Researcher: What is the target, and where is the site?

Modeller: It is adenosylcobinamide kinase from Oscillospiraceae, possibly just one domain. The site spans a proline-containing loop and a neighbouring helix. All structures and binding effects here are computational predictions, with no experimental measurements behind them.

Researcher: The binder is a nanobody, and both chains are numbered sequentially.

Target: MDLIIGGAFQGKLAYALETYGLTESDVCDLAVCDPAPGYRCYRHLEALSRREPDAGRYLPLFENAVVIARQVNGGIVPMDGEERAWREHYGLLLQKFARNAAHVTRIFCGLSEVLK

Starting binder: QVQLQESGGGLVQAGGSLRLSCTVSGRLASNAILGWFRQAAGKGREFVAAMLWSGGITYHTDSVKGRFTISKDSAKNTMYLQMNSLKPEDTAVYYCAHIDGFPGKDWKEGFENWGQGTQVTVSS

Co-folded model of the target and the binder:
């Protein structure tokens, strides 16, 4: 599994499509569909995390895929307690995915940084 | 080599229930997918349901969704298909199948390791 992280609108999808030679038909958008086997790329891991209490159970599904996830780092405190709790839970999920990834790449302003 | 053996087939009246078992011998990979397929007389083999063995994630074809439930017993290395609200059109030979991880959206067509099959007959 390869993990691509970064903030919103940083060019994560464009980077993944170019780097892995993919088209949008190779991408499962987790914001609008349930995860299915056989996609080369899965995007919006944060959306899966909002609706699945144990999103970590999907790790075997992603073993040979690229996973695109929004990075939600510390800084300004979120607006409410539910959002703060989700951000903490999502942060732990991202750590689990990063530990299981062979490569981790951060995208910032369209530039890539290899973290692993 | 993973080997598969189905059991639990038989004759049942429409509206009835039946549970199929698929016993697995051998080692399953962490990304192993086990599936149920069926073949009615004179027709091709069709996908029924599958599960990702490690994560317990399940998939069902639309015609059985809500009626059939796939499950497992990891201690017995056995997959089950609970079939409820059975209809005459569910009459078929049911096969379990296995694959260890595969790329591509055609994963339902990528199963190469099959059991011998068990007959399910639903009378009207």

How do they meet?

Modeller: The binder's Ile33, Tyr59 and Trp107 surround the target's loop residue Pro37, and its Lys105 hydrogen-bonds to the backbone of target Ser25 and Gly38. On the target's helix, Tyr58 meets binder Ile57, Pro60 and Leu61 meet binder Leu52, and Glu63 meets binder Asn31.

Researcher: Which way does affinity shift with asparagine 31 to tryptophan and tyrosine 59 to phenylalanine?

Modeller: Downward, by prediction. The mutant has no reliable placement. Tryptophan may be too bulky beside target Glu63, while phenylalanine removes a hydroxyl near target Pro37; either could matter.

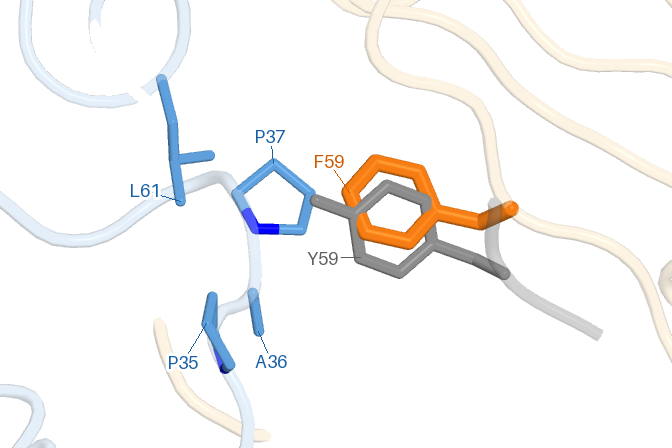
Tyrosine 59 to phenylalanine near target Pro35, Ala36, Pro37 and Leu61, with the old side chain gray, the new orange and target residues blue. The close-ups each come from a single predicted structure, whose polar contacts are dashed; the discussion ignores those that don't recur across predictions.

Researcher: Do asparagine 31 to aspartate, glycine 56 to phenylalanine and proline 103 to isoleucine destabilize the association?

Modeller: Yes, it is predicted to be less stable, with no settled pose. Aspartate might repel target Glu63, and phenylalanine might crowd target Arg57. Binder Pro103 has no steady contact to lose.

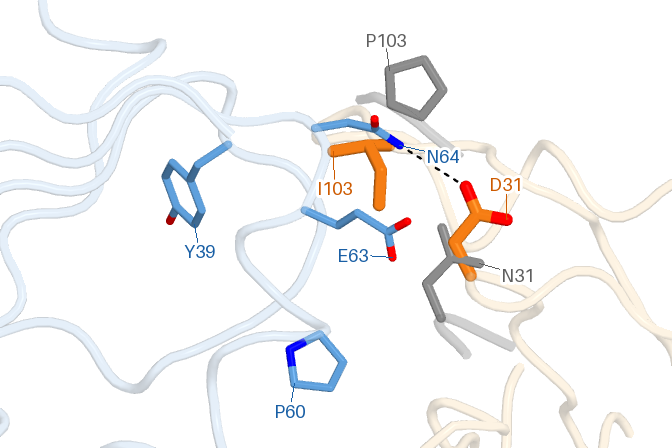
Asparagine 31 to aspartate and proline 103 to isoleucine near target Tyr39, Pro60, Glu63 and Asn64.

Researcher: How do tyrosine 59 to tryptophan and phenylalanine 102 to leucine change binding?

Modeller: They boost predicted binding, making this the running best. Tryptophan keeps the packing on target Pro37, reaches Leu61 and hydrogen-bonds to Pro35's backbone, so its larger ring plausibly bridges loop and helix. Binder Leu102 newly brushes the helix and may contribute too.

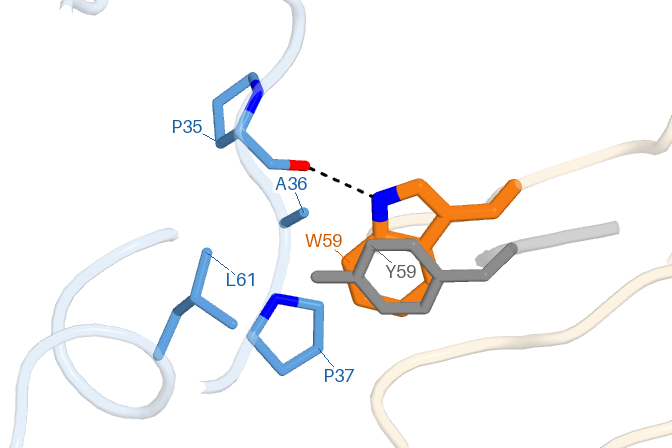
Tyrosine 59 to tryptophan near target Pro35, Ala36, Pro37 and Leu61.

Researcher: What is expected from serine 30 to asparagine, leucine 52 to asparagine, isoleucine 57 to aspartate and glycine 104 to glutamate?

Modeller: Probably greatly diminished binding. No pose is dependable. Binder Leu52 and Ile57 cover the target's helix around Tyr58 and Pro60, where polar replacements likely pack poorly. The other positions make only light contact beforehand.

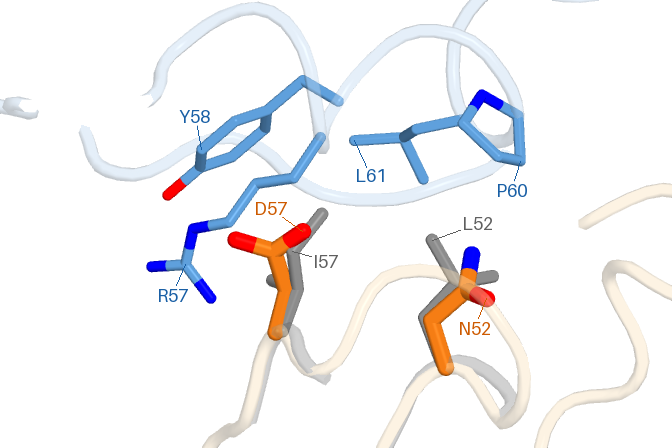
Isoleucine 57 to aspartate and leucine 52 to asparagine, overlaid on the earlier pose, near target Arg57, Tyr58, Pro60 and Leu61.

Researcher: What is the net effect of glycine 55 to arginine and glycine 104 to valine?

Modeller: A large predicted loss, with the placement uncertain. Binder Gly55's backbone hydrogen-bonds to target Arg57, which another arginine might repel. Valine may crowd target Pro37 and Gly38, which the glycine just grazes.

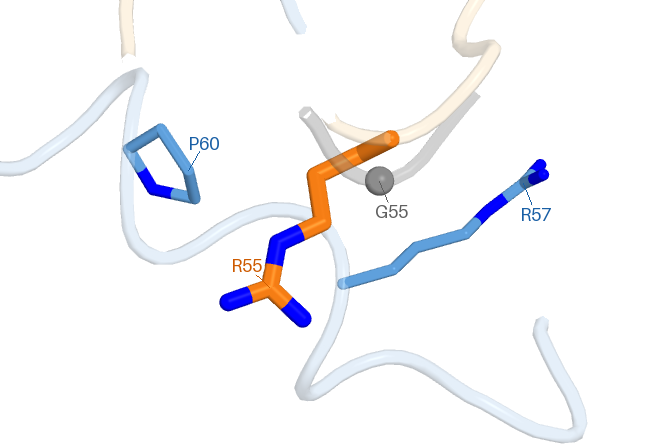
Glycine 55 to arginine near target Arg57 and Pro60.

Researcher: Does it bind better with isoleucine 33 to phenylalanine, glycine 55 to alanine and glutamate 112 to serine?

Modeller: Yes, better in the prediction, and all three enter the running best. Position 33 trades packing on target Pro37 for a light touch on Leu61. Position 55 loses its hydrogen bond to target Arg57, and 112 still has no steady contact. The contacts don't explain this gain.

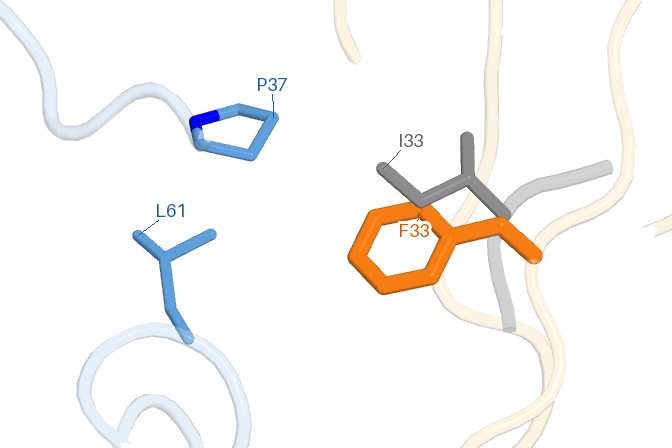
Isoleucine 33 to phenylalanine near target Pro37 and Leu61.

Researcher: Where does affinity go with tryptophan 59 to tyrosine and lysine 105 to proline?

Modeller: It likely drops. Tyrosine packs on target Ala36 and Pro37 but loses Leu61 and the bond to Pro35. Proline meets target Arg40 but gives up lysine's bond to Ser25. New contacts from binder Leu102 to target Pro37 and Asn64 apparently don't compensate.

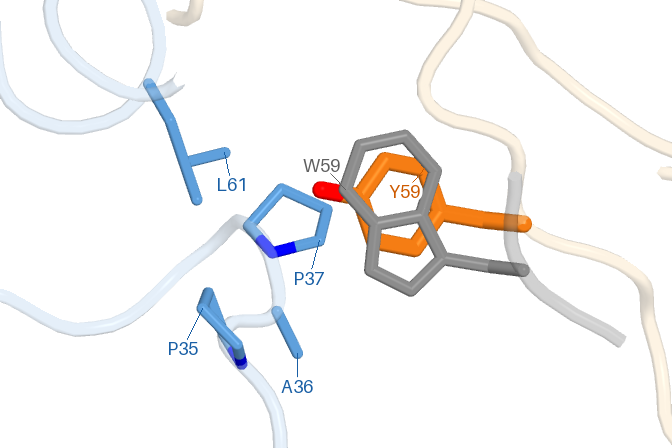
Tryptophan 59 to tyrosine near target Pro35, Ala36, Pro37 and Leu61.

Researcher: Is the complex less stable with asparagine 31 to serine, glycine 56 to glutamate and isoleucine 57 to proline?

Modeller: Yes, much less, as modelled, and no clear arrangement emerges. Proline could distort the binder loop and remove isoleucine's packing on target Arg57 and Tyr58. The other edits replace residues that only skim the target.

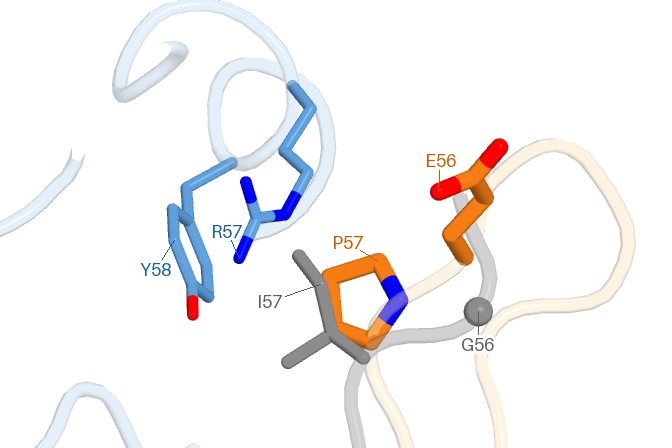
Isoleucine 57 to proline and glycine 56 to glutamate near target Arg57 and Tyr58.

Researcher: What do leucine 52 to arginine and tryptophan 107 to phenylalanine do to binding?

Modeller: They sharply erode predicted binding, leaving the pose unresolved. Arginine puts charge where leucine covers target Pro60, and phenylalanine offers target Pro37 a smaller ring. Both may spoil nonpolar packing.

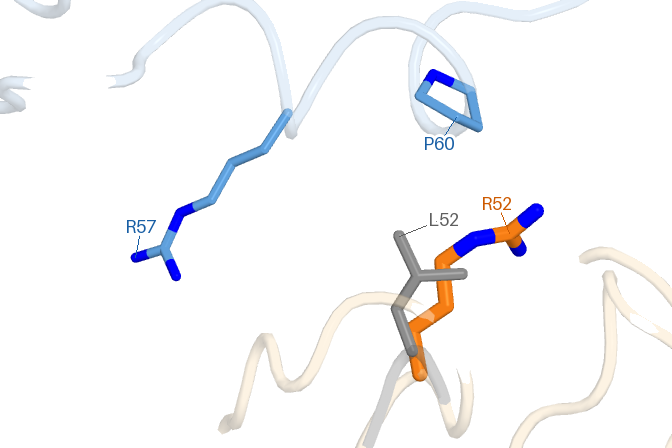
Leucine 52 to arginine near target Arg57 and Pro60.

Researcher: What outcome is expected for serine 30 to aspartate and glutamate 109 to lysine?

Modeller: Probably improved binding, so this becomes the running best. Aspartate only grazes target Pro60, and position 109 still makes no steady contact, so the effect may be indirect. Binder Phe33 gains target Pro60, and binder Leu102 moves from target Leu61 to Pro37, with a backbone hydrogen bond to Asn64. Binder Lys105 loses its bond to target Ser25.

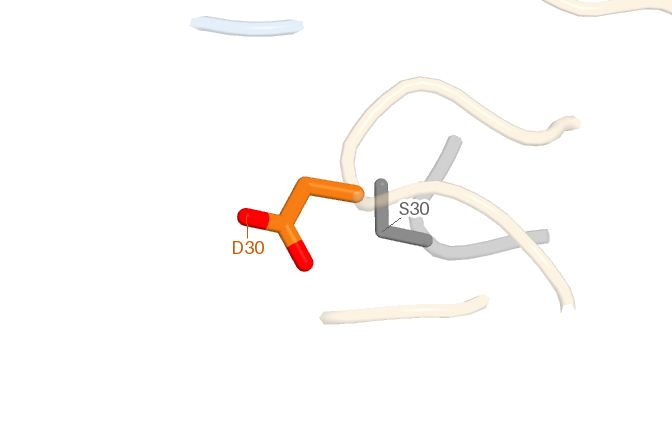
Serine 30 to aspartate, with no target residue close enough to draw.

Researcher: What is the net effect of asparagine 31 to serine, isoleucine 57 to asparagine, leucine 102 to serine and lysine 105 to arginine?

Modeller: A heavy computed loss, without a trustworthy pose. Binder Asn31 now hydrogen-bonds to target Glu63, which serine may not reach. Polar residues at 57 and 102 probably also weaken packing on target Tyr58 and Pro37.

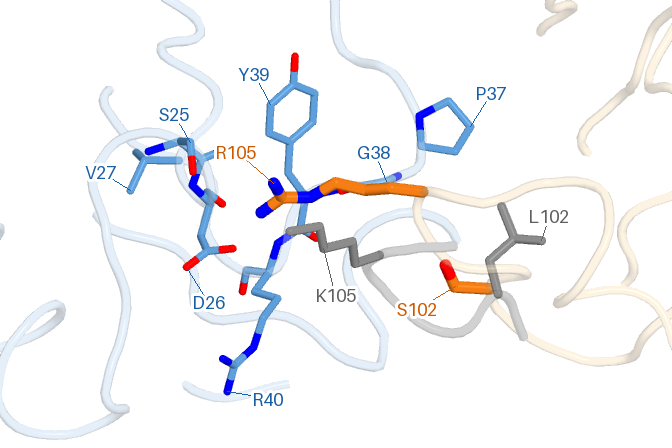
Lysine 105 to arginine and leucine 102 to serine, overlaid on the earlier pose, near target Ser25, Asp26, Pro37 and Arg40.

Researcher: Is binding better with glycine 56 to alanine and proline 103 to glutamate?

Modeller: No, it is predicted to be worse. Neither old residue has a steady contact; alanine now brushes target Arg57 and glutamate packs on target Asn64. However, binder Leu102 loses its bond to Asn64 and binder Phe33 slips from target Pro60 to Pro37, which may offset those additions.

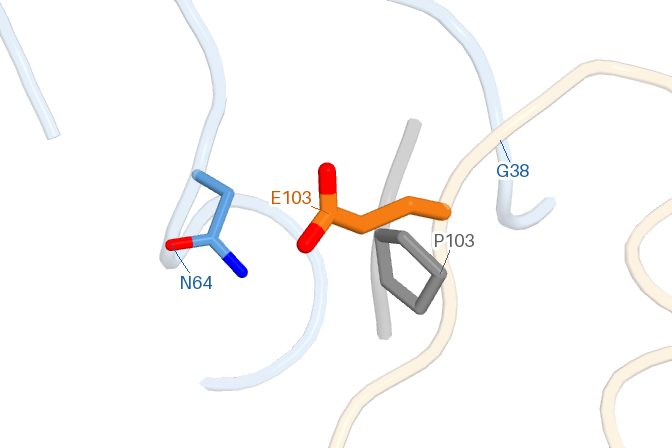
Proline 103 to glutamate near target Gly38 and Asn64.

Researcher: How does affinity shift with leucine 52 to glycine and glycine 104 to threonine?

Modeller: It likely falls steeply, and the binder finds no definite position. Glycine removes the side chain covering target Pro60, while threonine adds bulk where space beside target Gly38 and Tyr39 may be tight.

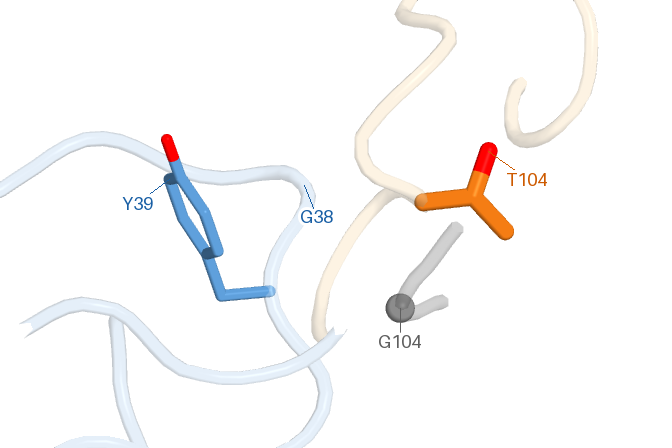
Glycine 104 to threonine near target Gly38 and Tyr39.

Researcher: Do isoleucine 57 to leucine and lysine 105 to glutamine loosen the association?

Modeller: No, predicted stability is about the same, and the running best stays. Leucine keeps target Tyr58 but loses Arg57. Glutamine exchanges a faint touch on target Gly38 for a hydrogen bond to Asp26 and packing on Arg40. These may cancel.

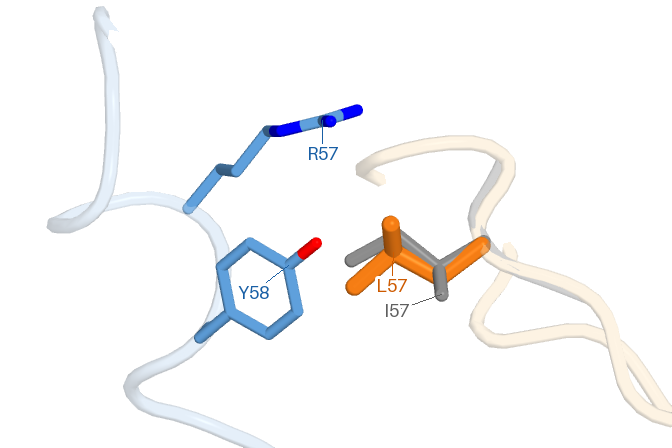
Isoleucine 57 to leucine near target Arg57 and Tyr58.

Researcher: How is binding changed by asparagine 31 to arginine and tryptophan 59 to tyrosine?

Modeller: It erodes badly in the prediction, although arginine turns the hydrogen bond with target Glu63 into a salt bridge. Tyrosine keeps the bond to target Pro35 but loses Ala36 and Leu61. Binder Phe33 and Leu52 both leave target Pro60, suggesting that the salt bridge cannot replace helix packing.

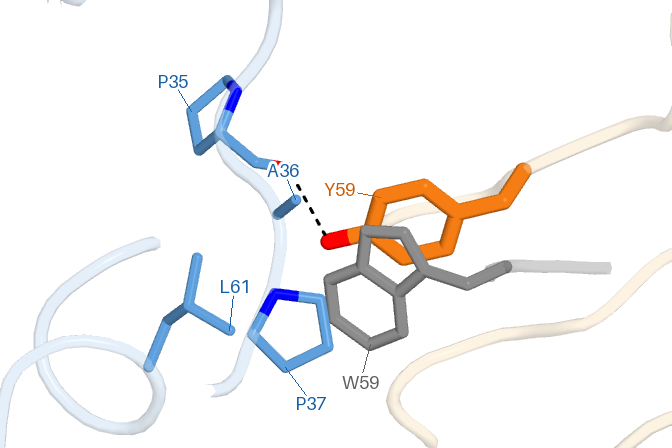
Tryptophan 59 to tyrosine near target Pro35, Ala36, Pro37 and Leu61.

Researcher: What is expected of serine 54 to methionine and lysine 105 to leucine?

Modeller: Probably much weaker binding. Position 54 goes from grazing target Pro60 to a backbone hydrogen bond with Arg57, and position 105 from grazing target Gly38 to packing on Arg40. Binder Asn31 loses its bond to target Glu63, which may explain part of the drop.

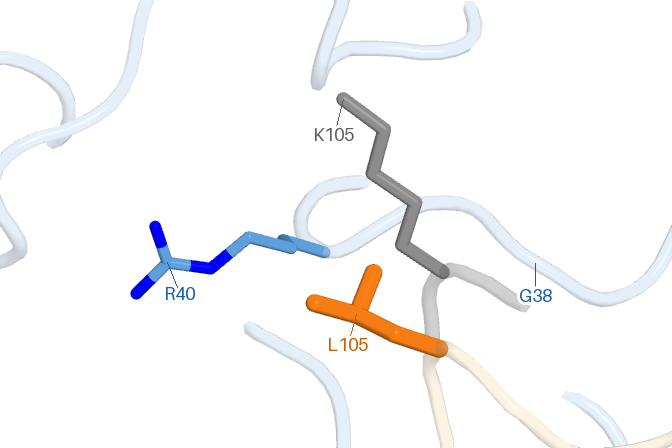
Lysine 105 to leucine near target Gly38 and Arg40.

Researcher: What is the net effect of isoleucine 99 to arginine, aspartate 100 to asparagine, leucine 102 to valine and proline 103 to glutamate?

Modeller: A predicted gain, and the mutant becomes the running best. Valine preserves the packing on target Pro37 and the backbone bond to Asn64. Glutamate adds packing on Asn64, this time with that bond intact, which may matter. Positions 99 and 100 still lack steady contacts, so credit is uncertain.

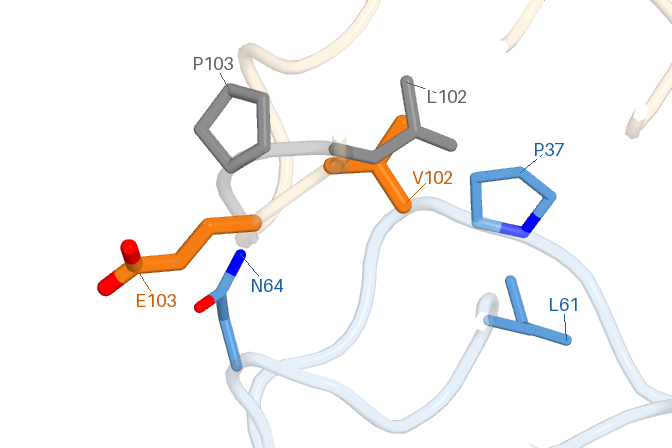
Leucine 102 to valine and proline 103 to glutamate near target Pro37, Leu61 and Asn64.

Researcher: Which design is best overall?

Modeller: That last mutant, predicted to bind far better than the start, with a confidently modelled interface.

Final binder: QVQLQESGGGLVQAGGSLRLSCTVSGRLADNAFLGWFRQAAGKGREFVAAMLWSAGITWHTDSVKGRFTISKDSAKNTMYLQMNSLKPEDTAVYYCAHRNGVEGKDWKKGFSNWGQGTQVTVSS

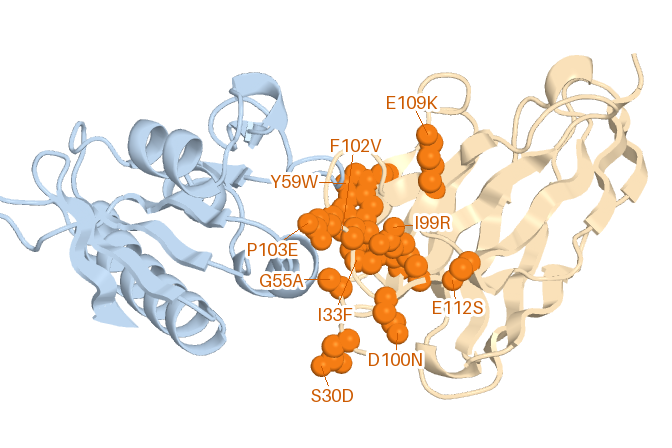
The final complex, with the target pale blue, the binder pale orange and side chains that differ from the start as orange spheres.

Researcher: What does this target want from a binder?

Modeller: The predictions favor nonpolar cover across loop and helix. Binder Trp59, Trp107 and a branched hydrophobic residue at 102 surround target Pro37, with Trp59 and Phe33 reaching target Leu61. Binder Leu52 covers target Pro60, and isoleucine, or perhaps leucine, at 57 covers target Tyr58.

At the edges, they favor binder Asn31 bonding to target Glu63, position 102's backbone bonding to target Asn64, and a small residue at 55.

They disfavor polar residues at binder positions 52 and 57, a smaller ring at 59, and replacing glycine at 56 or 104. Every mutant combines edits, so these preferences are inferences.